# Nanobody variants against a bacterial S23 ribosomal protein

The target, bacterial S23 ribosomal protein: MMNKEPAKSFTDLLVWQKAHQFVLLAYRFSGNFPSAEIYGLTSQLRRAAVSIPANISEGFKRKGLADKVRLLNIAQGSLEECRYYLILAQDLGYGDSTTLMLHLEDTSKLLESYTKAIQQKLNS

The starting nanobody, numbered sequentially along the chain: DVQLVESGGGLVQPGGSLRLSCAASGFTFSLYYMGWFRQAPGKEREFIGGIFPDGSFPYYAVSVKGRFTISRDNSKNTLYLQMNSLRPEDTAVYYCAALNEYGVSIRSEFDYWGQGTLVTVSS

Predicted structure:
Amino acid sequence: MMNKEPAKSFTDLLVWQKAHQFVLLAYRFSGNFPSAEIYGLTSQLRRAAVSIPANISEGFKRKGLADKVRLLNIAQGSLEECRYYLILAQDLGYGDSTTLMLHLEDTSKLLESYTKAIQQKLNS
Amino acid sequence: DVQLVESGGGLVQPGGSLRLSCAASGFTFSLYYMGWFRQAPGKEREFIGGIFPDGSFPYYAVSVKGRFTISRDNSKNTLYLQMNSLRPEDTAVYYCAALNEYGVSIRSEFDYWGQGTLVTVSS
Repeated sequence: MMNKEPAKSFTDLLVWQKAHQFVLLAYRFSGNFPSAEIYGLTSQLRRAAVSIPANISEGFKRKGLADKVRLLNIAQGSLEECRYYLILAQDLGYGDSTTLMLHLEDTSKLLESYTKAIQQKLNS
Repeated sequence: DVQLVESGGGLVQPGGSLRLSCAASGFTFSLYYMGWFRQAPGKEREFIGGIFPDGSFPYYAVSVKGRFTISRDNSKNTLYLQMNSLRPEDTAVYYCAALNEYGVSIRSEFDYWGQGTLVTVSS
């Protein structure tokens, strides 16, 4: 069994790839929101969604493992913020968020896996 | 028993096209991230692209982006690689590989590997 090779770029990370996909879908989904929401829910959802892969990207080149975990925790918080906005968007009747929620859950699983891998290195 | 079987390799002239297939069995194909790798003689194995279980967001290495297309058909448990505008430097043994949904990166050791299919690009 070969040792795990380190990622060479944040684009190698499966969590980043899935988070980026979620962002693209969130922009399409929120494009259908009422125009009155441009500076409201549309802006809030997009800002939170972009924050997920942005914090993963920022943490990728950080030297300290604890600092990496801190940025990944920020990404986790933004992910939960997106979950709320998707619930809210559906409850307000702006769109069916079911498919997008599944993409968010996939991102959550990958983020948890990546964070655990970094924490295991920190505790060794 | 898990199997990944590549097919469609062969000899092709520069500028030509080939389509590779990877038939999967013995695991739940629709749950796995699938990747294509290649290994040229005397070189290290190179990740050239991959695709998530739902098929909607393939990733490509810079060396093949714009020329290669990855797709999957979960109903047939098959992964595909369409290779266009082939160059002599694309000559390699091509492998498909599977990574469970909890994988961290494309640099991780993939769980399952095929035996490879040879692609030779030569005039």

All structures and binding outcomes described here were computed, not measured in experiments.

Step 1. Put simply, R107V in the binder's CDR3 made the predicted binding weaker than that of the starting design, which remained the reference. The arginine had lain along target loop residues E5 to K8 and formed a salt bridge with target D12. Valine is short and nonpolar, so it probably could not replace these interactions, although the variant could not be placed reliably.

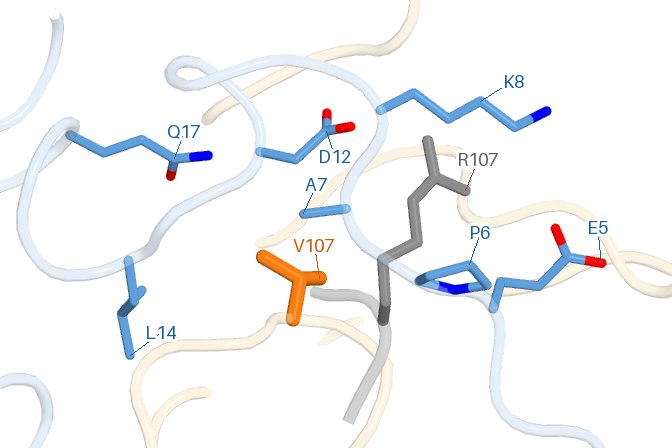
R107V near target E5 to K8 and D12, with the old side chain in gray, the new one in orange and target residues in blue. Only one of the repeated predictions is pictured each time, with dashes for its possible hydrogen bonds; the text goes by what most predictions agree on, which may be fewer bonds.

Step 2. The CDR3 variant S105A was expected to bind more weakly than the reference. Serine had rested against target L13, while the alanine variant had no dependable binding geometry. The change removed only a hydroxyl, which may have helped shape the binder's loop, but the contacts did not establish a cause.

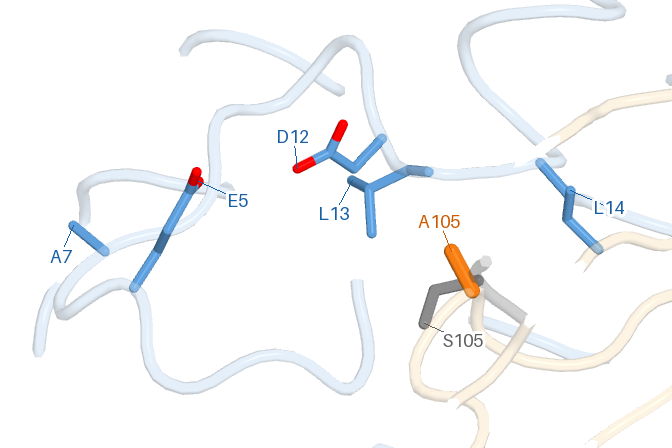
S105A beside target D12, L13 and L14.

Step 3. F52W in CDR2 was unfavorable for predicted binding. Phenylalanine had sat against L14, Q17 and K18 on a target helix. Tryptophan is also aromatic, but its larger ring system may have fitted this surface poorly. Its own contacts remained uncertain.

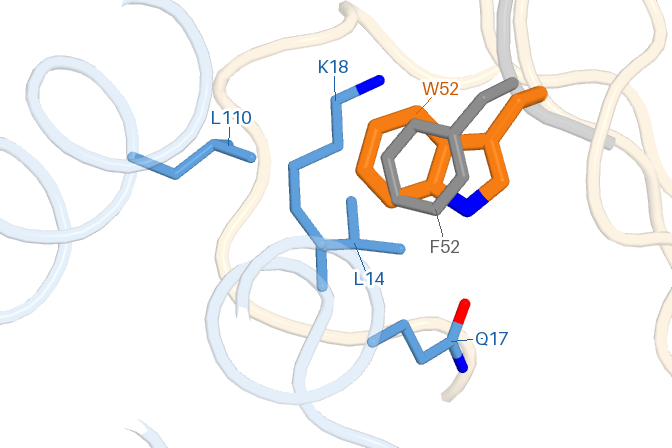
F52W with target L14, Q17, K18 and L110.

Step 4. L99D in CDR3 loosened the binder's predicted hold. Leucine had only grazed target L14, and the variant's placement was unclear. Even at the edge of a contact, a charge can be costly if a nonpolar neighbor shields it from water, which may have happened here.

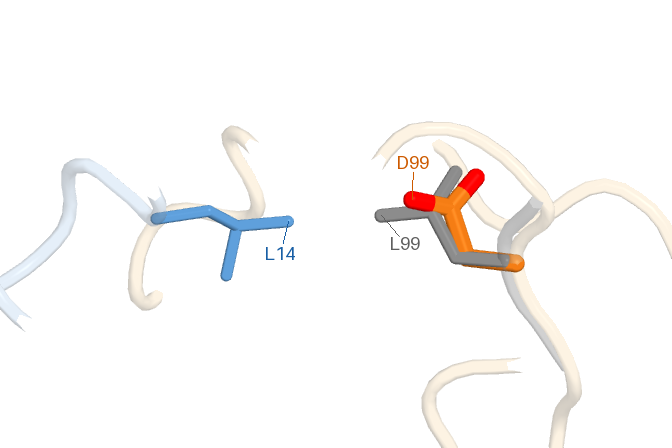
L99D near target L14, with the variant laid onto the reference pose.

Step 5. Compared with the reference, F52S was expected to bind less tightly. No trustworthy arrangement emerged, but a small polar serine could hardly have covered target L14, Q17 and K18 as the ring had. Together with step 3, this suggested that the site preferred a side chain of a particular size.

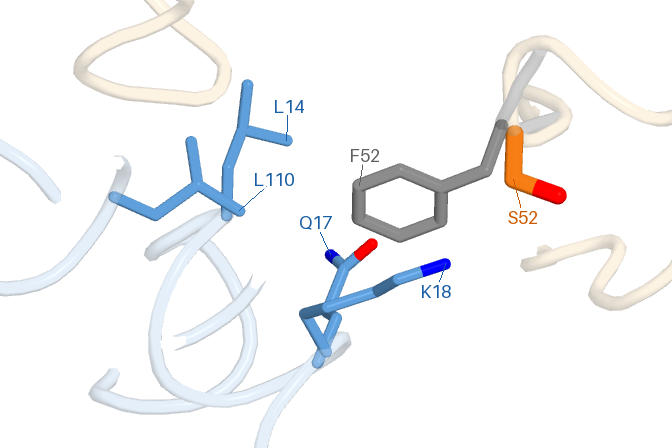
F52S superimposed on the reference pose, with target L14, Q17, K18 and L110.

Step 6. F57I in CDR2 was favorable for predicted binding, and this variant became the reference. Phenylalanine had touched target H20 and Q21, whereas isoleucine met L25 farther along the helix. Binder L99 also settled more closely against target L14. A branched aliphatic side chain plausibly suited the target leucine, though the adjustment elsewhere may have contributed.

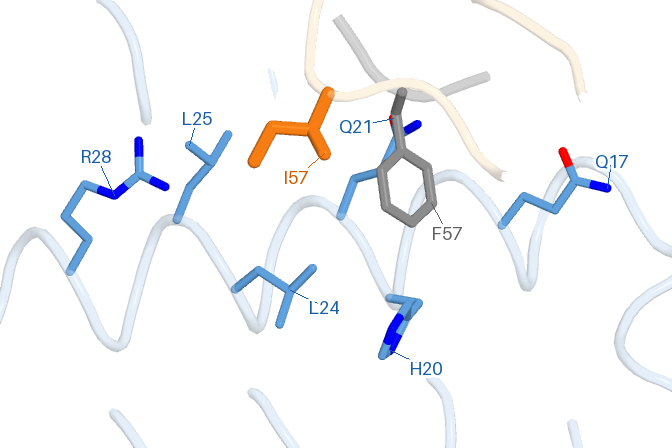
F57I alongside target H20, Q21, L24 and L25.

Step 7. Y33L in CDR1 made the binder stick far less tightly in the prediction. In the reference, tyrosine had both leaned on target L14 and hydrogen-bonded to target Q17. The variant's contacts were unresolved, but leucine lacks the ring and the hydroxyl, so hydrophobic character alone appeared insufficient.

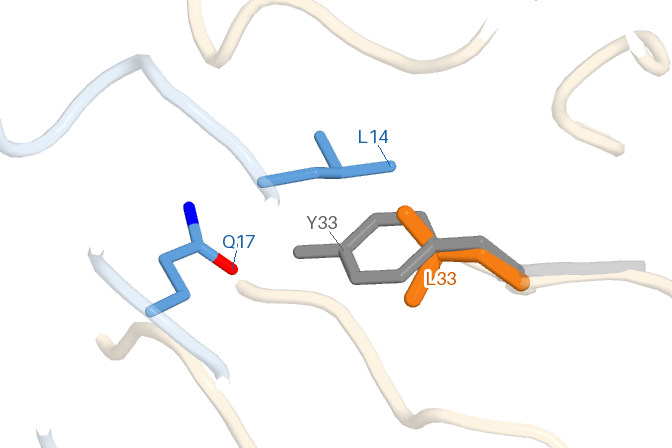
Y33L overlaid on the reference pose beside target L14 and Q17.

Step 8. The F52L variant was expected to bind much more weakly than the reference, in which phenylalanine lay against target Q17 and K18. Leucine gave no reliable complex. With larger, smaller and now aliphatic replacements all faring worse, the flat shape and size of the phenyl ring seemed to matter.

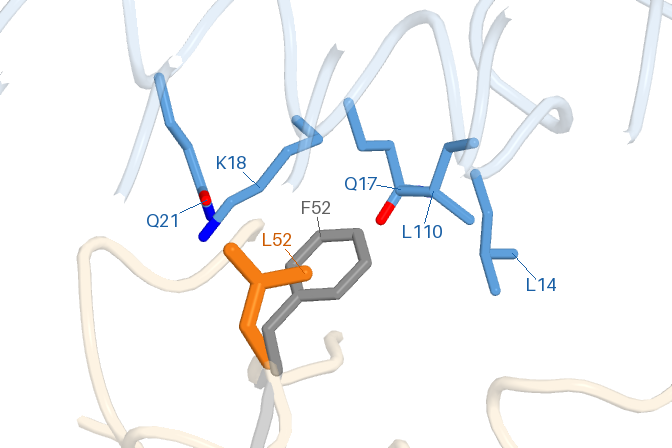
F52L laid onto the reference pose, with target L14, Q17, K18, Q21 and L110.

Step 9. S105H was strongly unfavorable for modelled binding. The reference serine had lightly brushed target A7, D12, L13 and L14. A histidine ring may have crowded that space, although its position was uncertain. Since alanine had also lost ground, both small size and a hydroxyl may have been useful here.

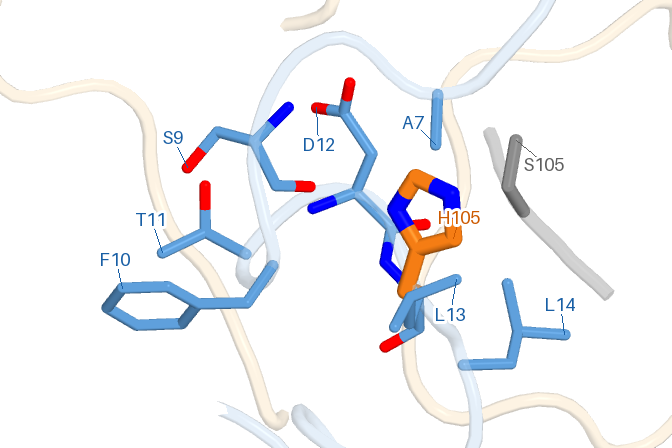
S105H superimposed on the reference pose among target A7, D12, L13 and L14.

Step 10. In short, R107S weakened the predicted attachment. Serine offered a polar group but little reach, and the variant could not be positioned with confidence. It probably could not span the target's E5 to K8 loop and D12 as arginine had.

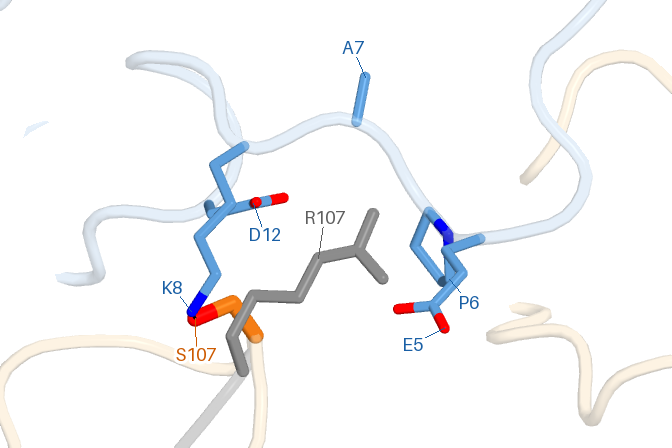
R107S facing target E5 to K8 and D12.

Step 11. The R107H variant was expected to bind about as tightly as the reference, which kept its arginine. Histidine gave up contact with target E5 and K8, retained P6, A7 and D12, and replaced the D12 salt bridge with a hydrogen bond. It also removed the close approach of like charges at target K8. A full positive charge thus seemed dispensable if the side chain could cover the loop and offer D12 a polar partner.

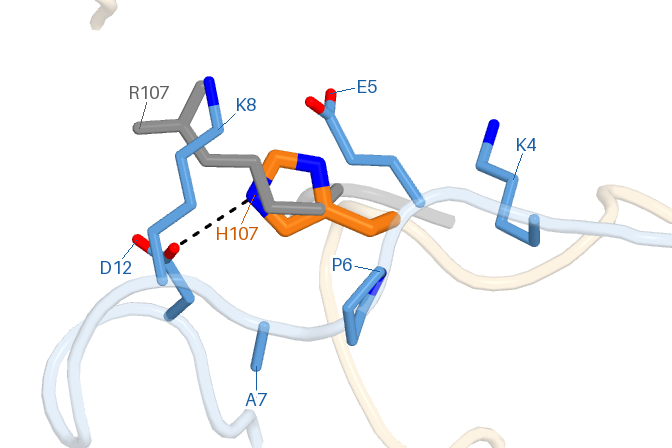
R107H with target K4 to K8 and D12.

Step 12. I106P in CDR3 was highly unfavorable for computed binding. Isoleucine had contacted target D12 and shared a backbone-to-backbone hydrogen bond with it. Proline has no amide hydrogen and restricts the backbone's shape, so it likely disrupted that pairing, though no dependable structure was available to confirm this.

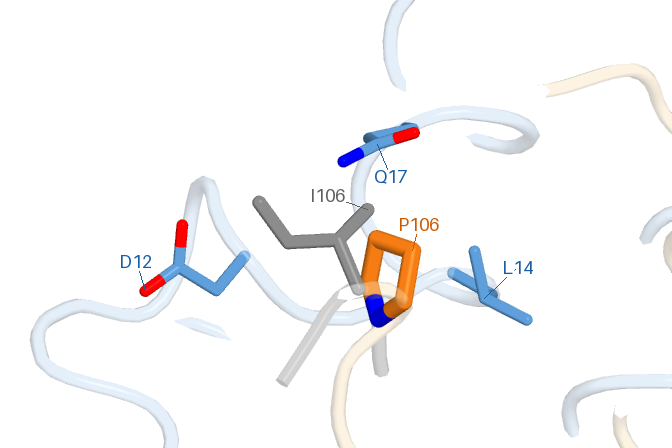
I106P near target D12, L14 and Q17.

Step 13. Put simply, E109G in CDR3 tightened predicted binding, and it joined F57I in the reference. Glutamate had only skimmed target M2, and glycine made similarly faint contact with target N3 and K4. These contacts did not explain the gain. Removing a charge or freeing the backbone may have helped the loop settle.

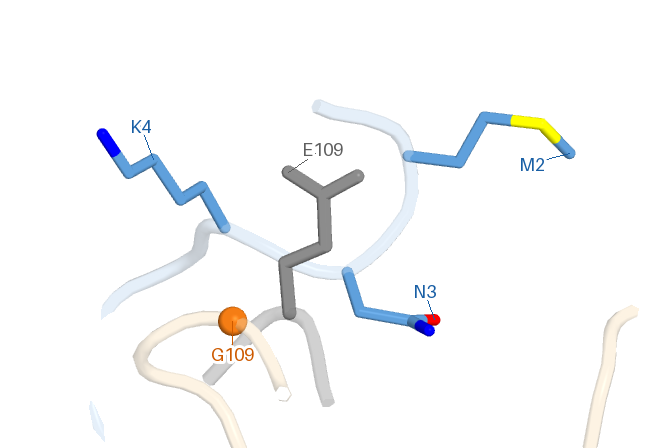
E109G beside target M2, N3 and K4.

Step 14. The CDR3 variant E101R was expected to bind far more tightly and became the new reference. Both glutamate and arginine made only marginal contact with target L14 and L110. The gains appeared elsewhere: binder framework residue R45 met target M2, binder D54 met target H103, and binder Y102 hydrogen-bonded to target D106. The charge reversal may therefore have acted indirectly, through loop shape or longer-range electrostatics.

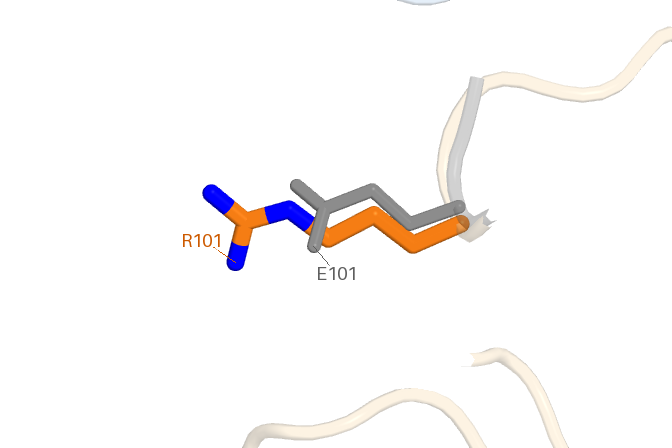
E101R, with no target residue close enough to be drawn.

Step 15. R107V, tried again on this reference, was strongly unfavorable for predicted binding. Arginine now formed salt bridges with both target E5 and D12, along with a backbone hydrogen bond to E5. The valine variant again had no reliable placement. The penalty was larger than in step 1, perhaps because there was more to lose.

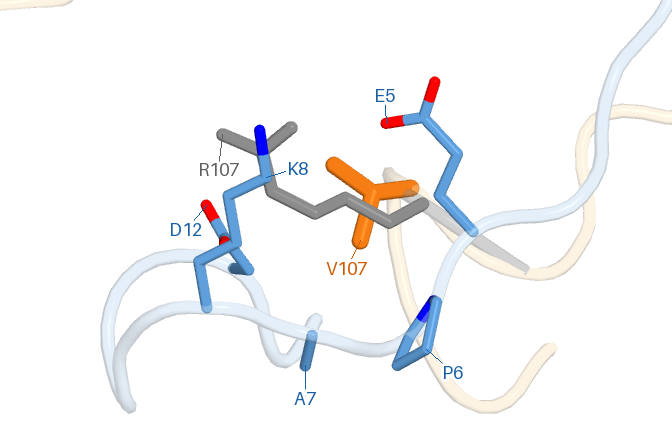
R107V next to target E5 to K8 and D12.

Step 16. I57D greatly loosened the modelled hold on the target. By now, isoleucine nestled against target Q21, L24 and L25, with its backbone hydrogen-bonded to Q21. Aspartate's contacts could not be assigned, but a carboxylate was probably a poor match for the nonpolar leucine patch.

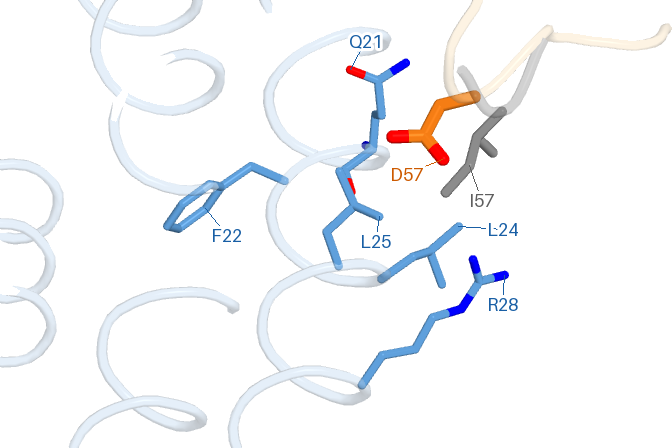
I57D overlaid on the reference pose, with target Q21, L24, L25 and R28.

Step 17. The CDR3 variant V104G was expected to bind far more weakly than the reference. Glycine kept the backbone hydrogen bond with target L14 but lost valine's contact with target Y114. Elsewhere, binder D54 and Y59 lost their contacts with target H103 and W16, respectively, and binder Y102 lost its hydrogen bond to target D106. The valine side chain seemed to brace the wider interface.

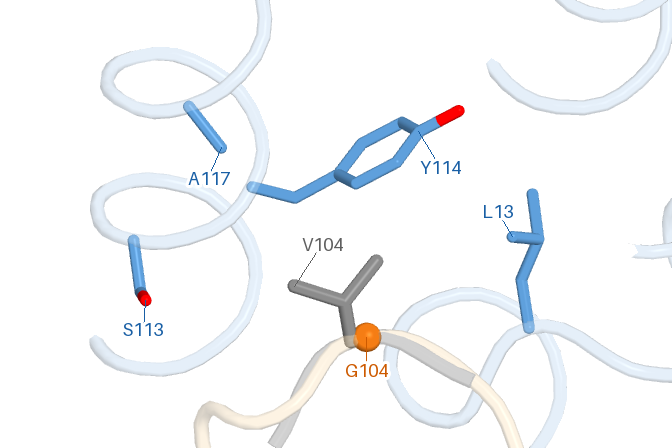
V104G among target L13, S113, Y114 and A117.

Step 18. Y33T was very unfavorable for predicted binding and left the binding geometry uncertain. Threonine retained a hydroxyl but was probably too short to reproduce tyrosine's hydrogen bond to target Q17 and its contact with target L14. Read with step 7, this suggested a need for both a broad ring and a polar tip.

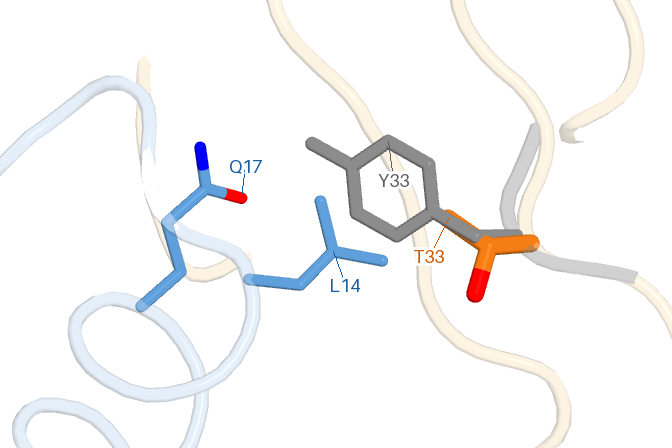
Y33T laid onto the reference pose near target L14 and Q17.

The best design in the series carried F57I, E101R and E109G and was predicted to bind far more tightly than the start.

Its sequence: DVQLVESGGGLVQPGGSLRLSCAASGFTFSLYYMGWFRQAPGKEREFIGGIFPDGSIPYYAVSVKGRFTISRDNSKNTLYLQMNSLRPEDTAVYYCAALNRYGVSIRSGFDYWGQGTLVTVSS

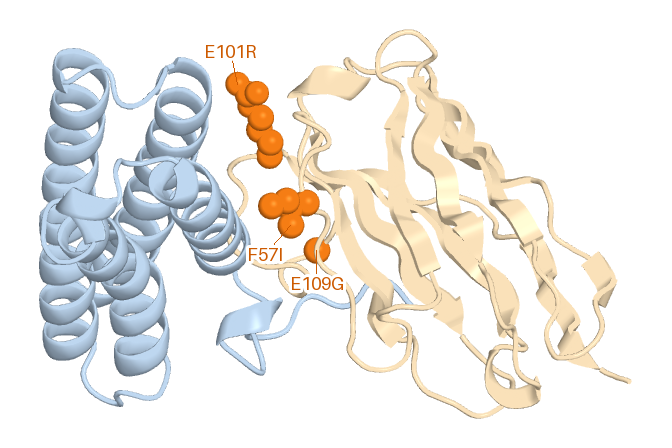
The whole final complex, with the target in pale blue, the binder in pale orange and the side chains that differ from the start as orange spheres.

Along the target helix from L14 to L25, the predictions favored closely fitted side chains: tyrosine at binder position 33 for target L14 and Q17, phenylalanine at 52 for target L14, Q17, K18 and nearby L110, and isoleucine at 57 for target L24 and L25. Binder D54 added a salt bridge to target K18, and binder S56, Y59 and Y102 made further contacts, although these positions were never varied.

In CDR3, the predictions favored valine at 104 against target Y114, serine at 105, and backbone pairing of binder V104 and I106 with target L14 and D12. Binder position 107 did best with a sizable polar side chain that reached the target's N-terminal loop and D12. Arginine served, and histidine matched it in the one background tested. Arginine at 101 and glycine at 109 were preferred to glutamate despite little direct contact.

The predictions disfavored aspartate beside the target's leucines, proline at binder position 106, glycine at 104, short side chains at 107, and every replacement tried for binder Y33, F52 and S105.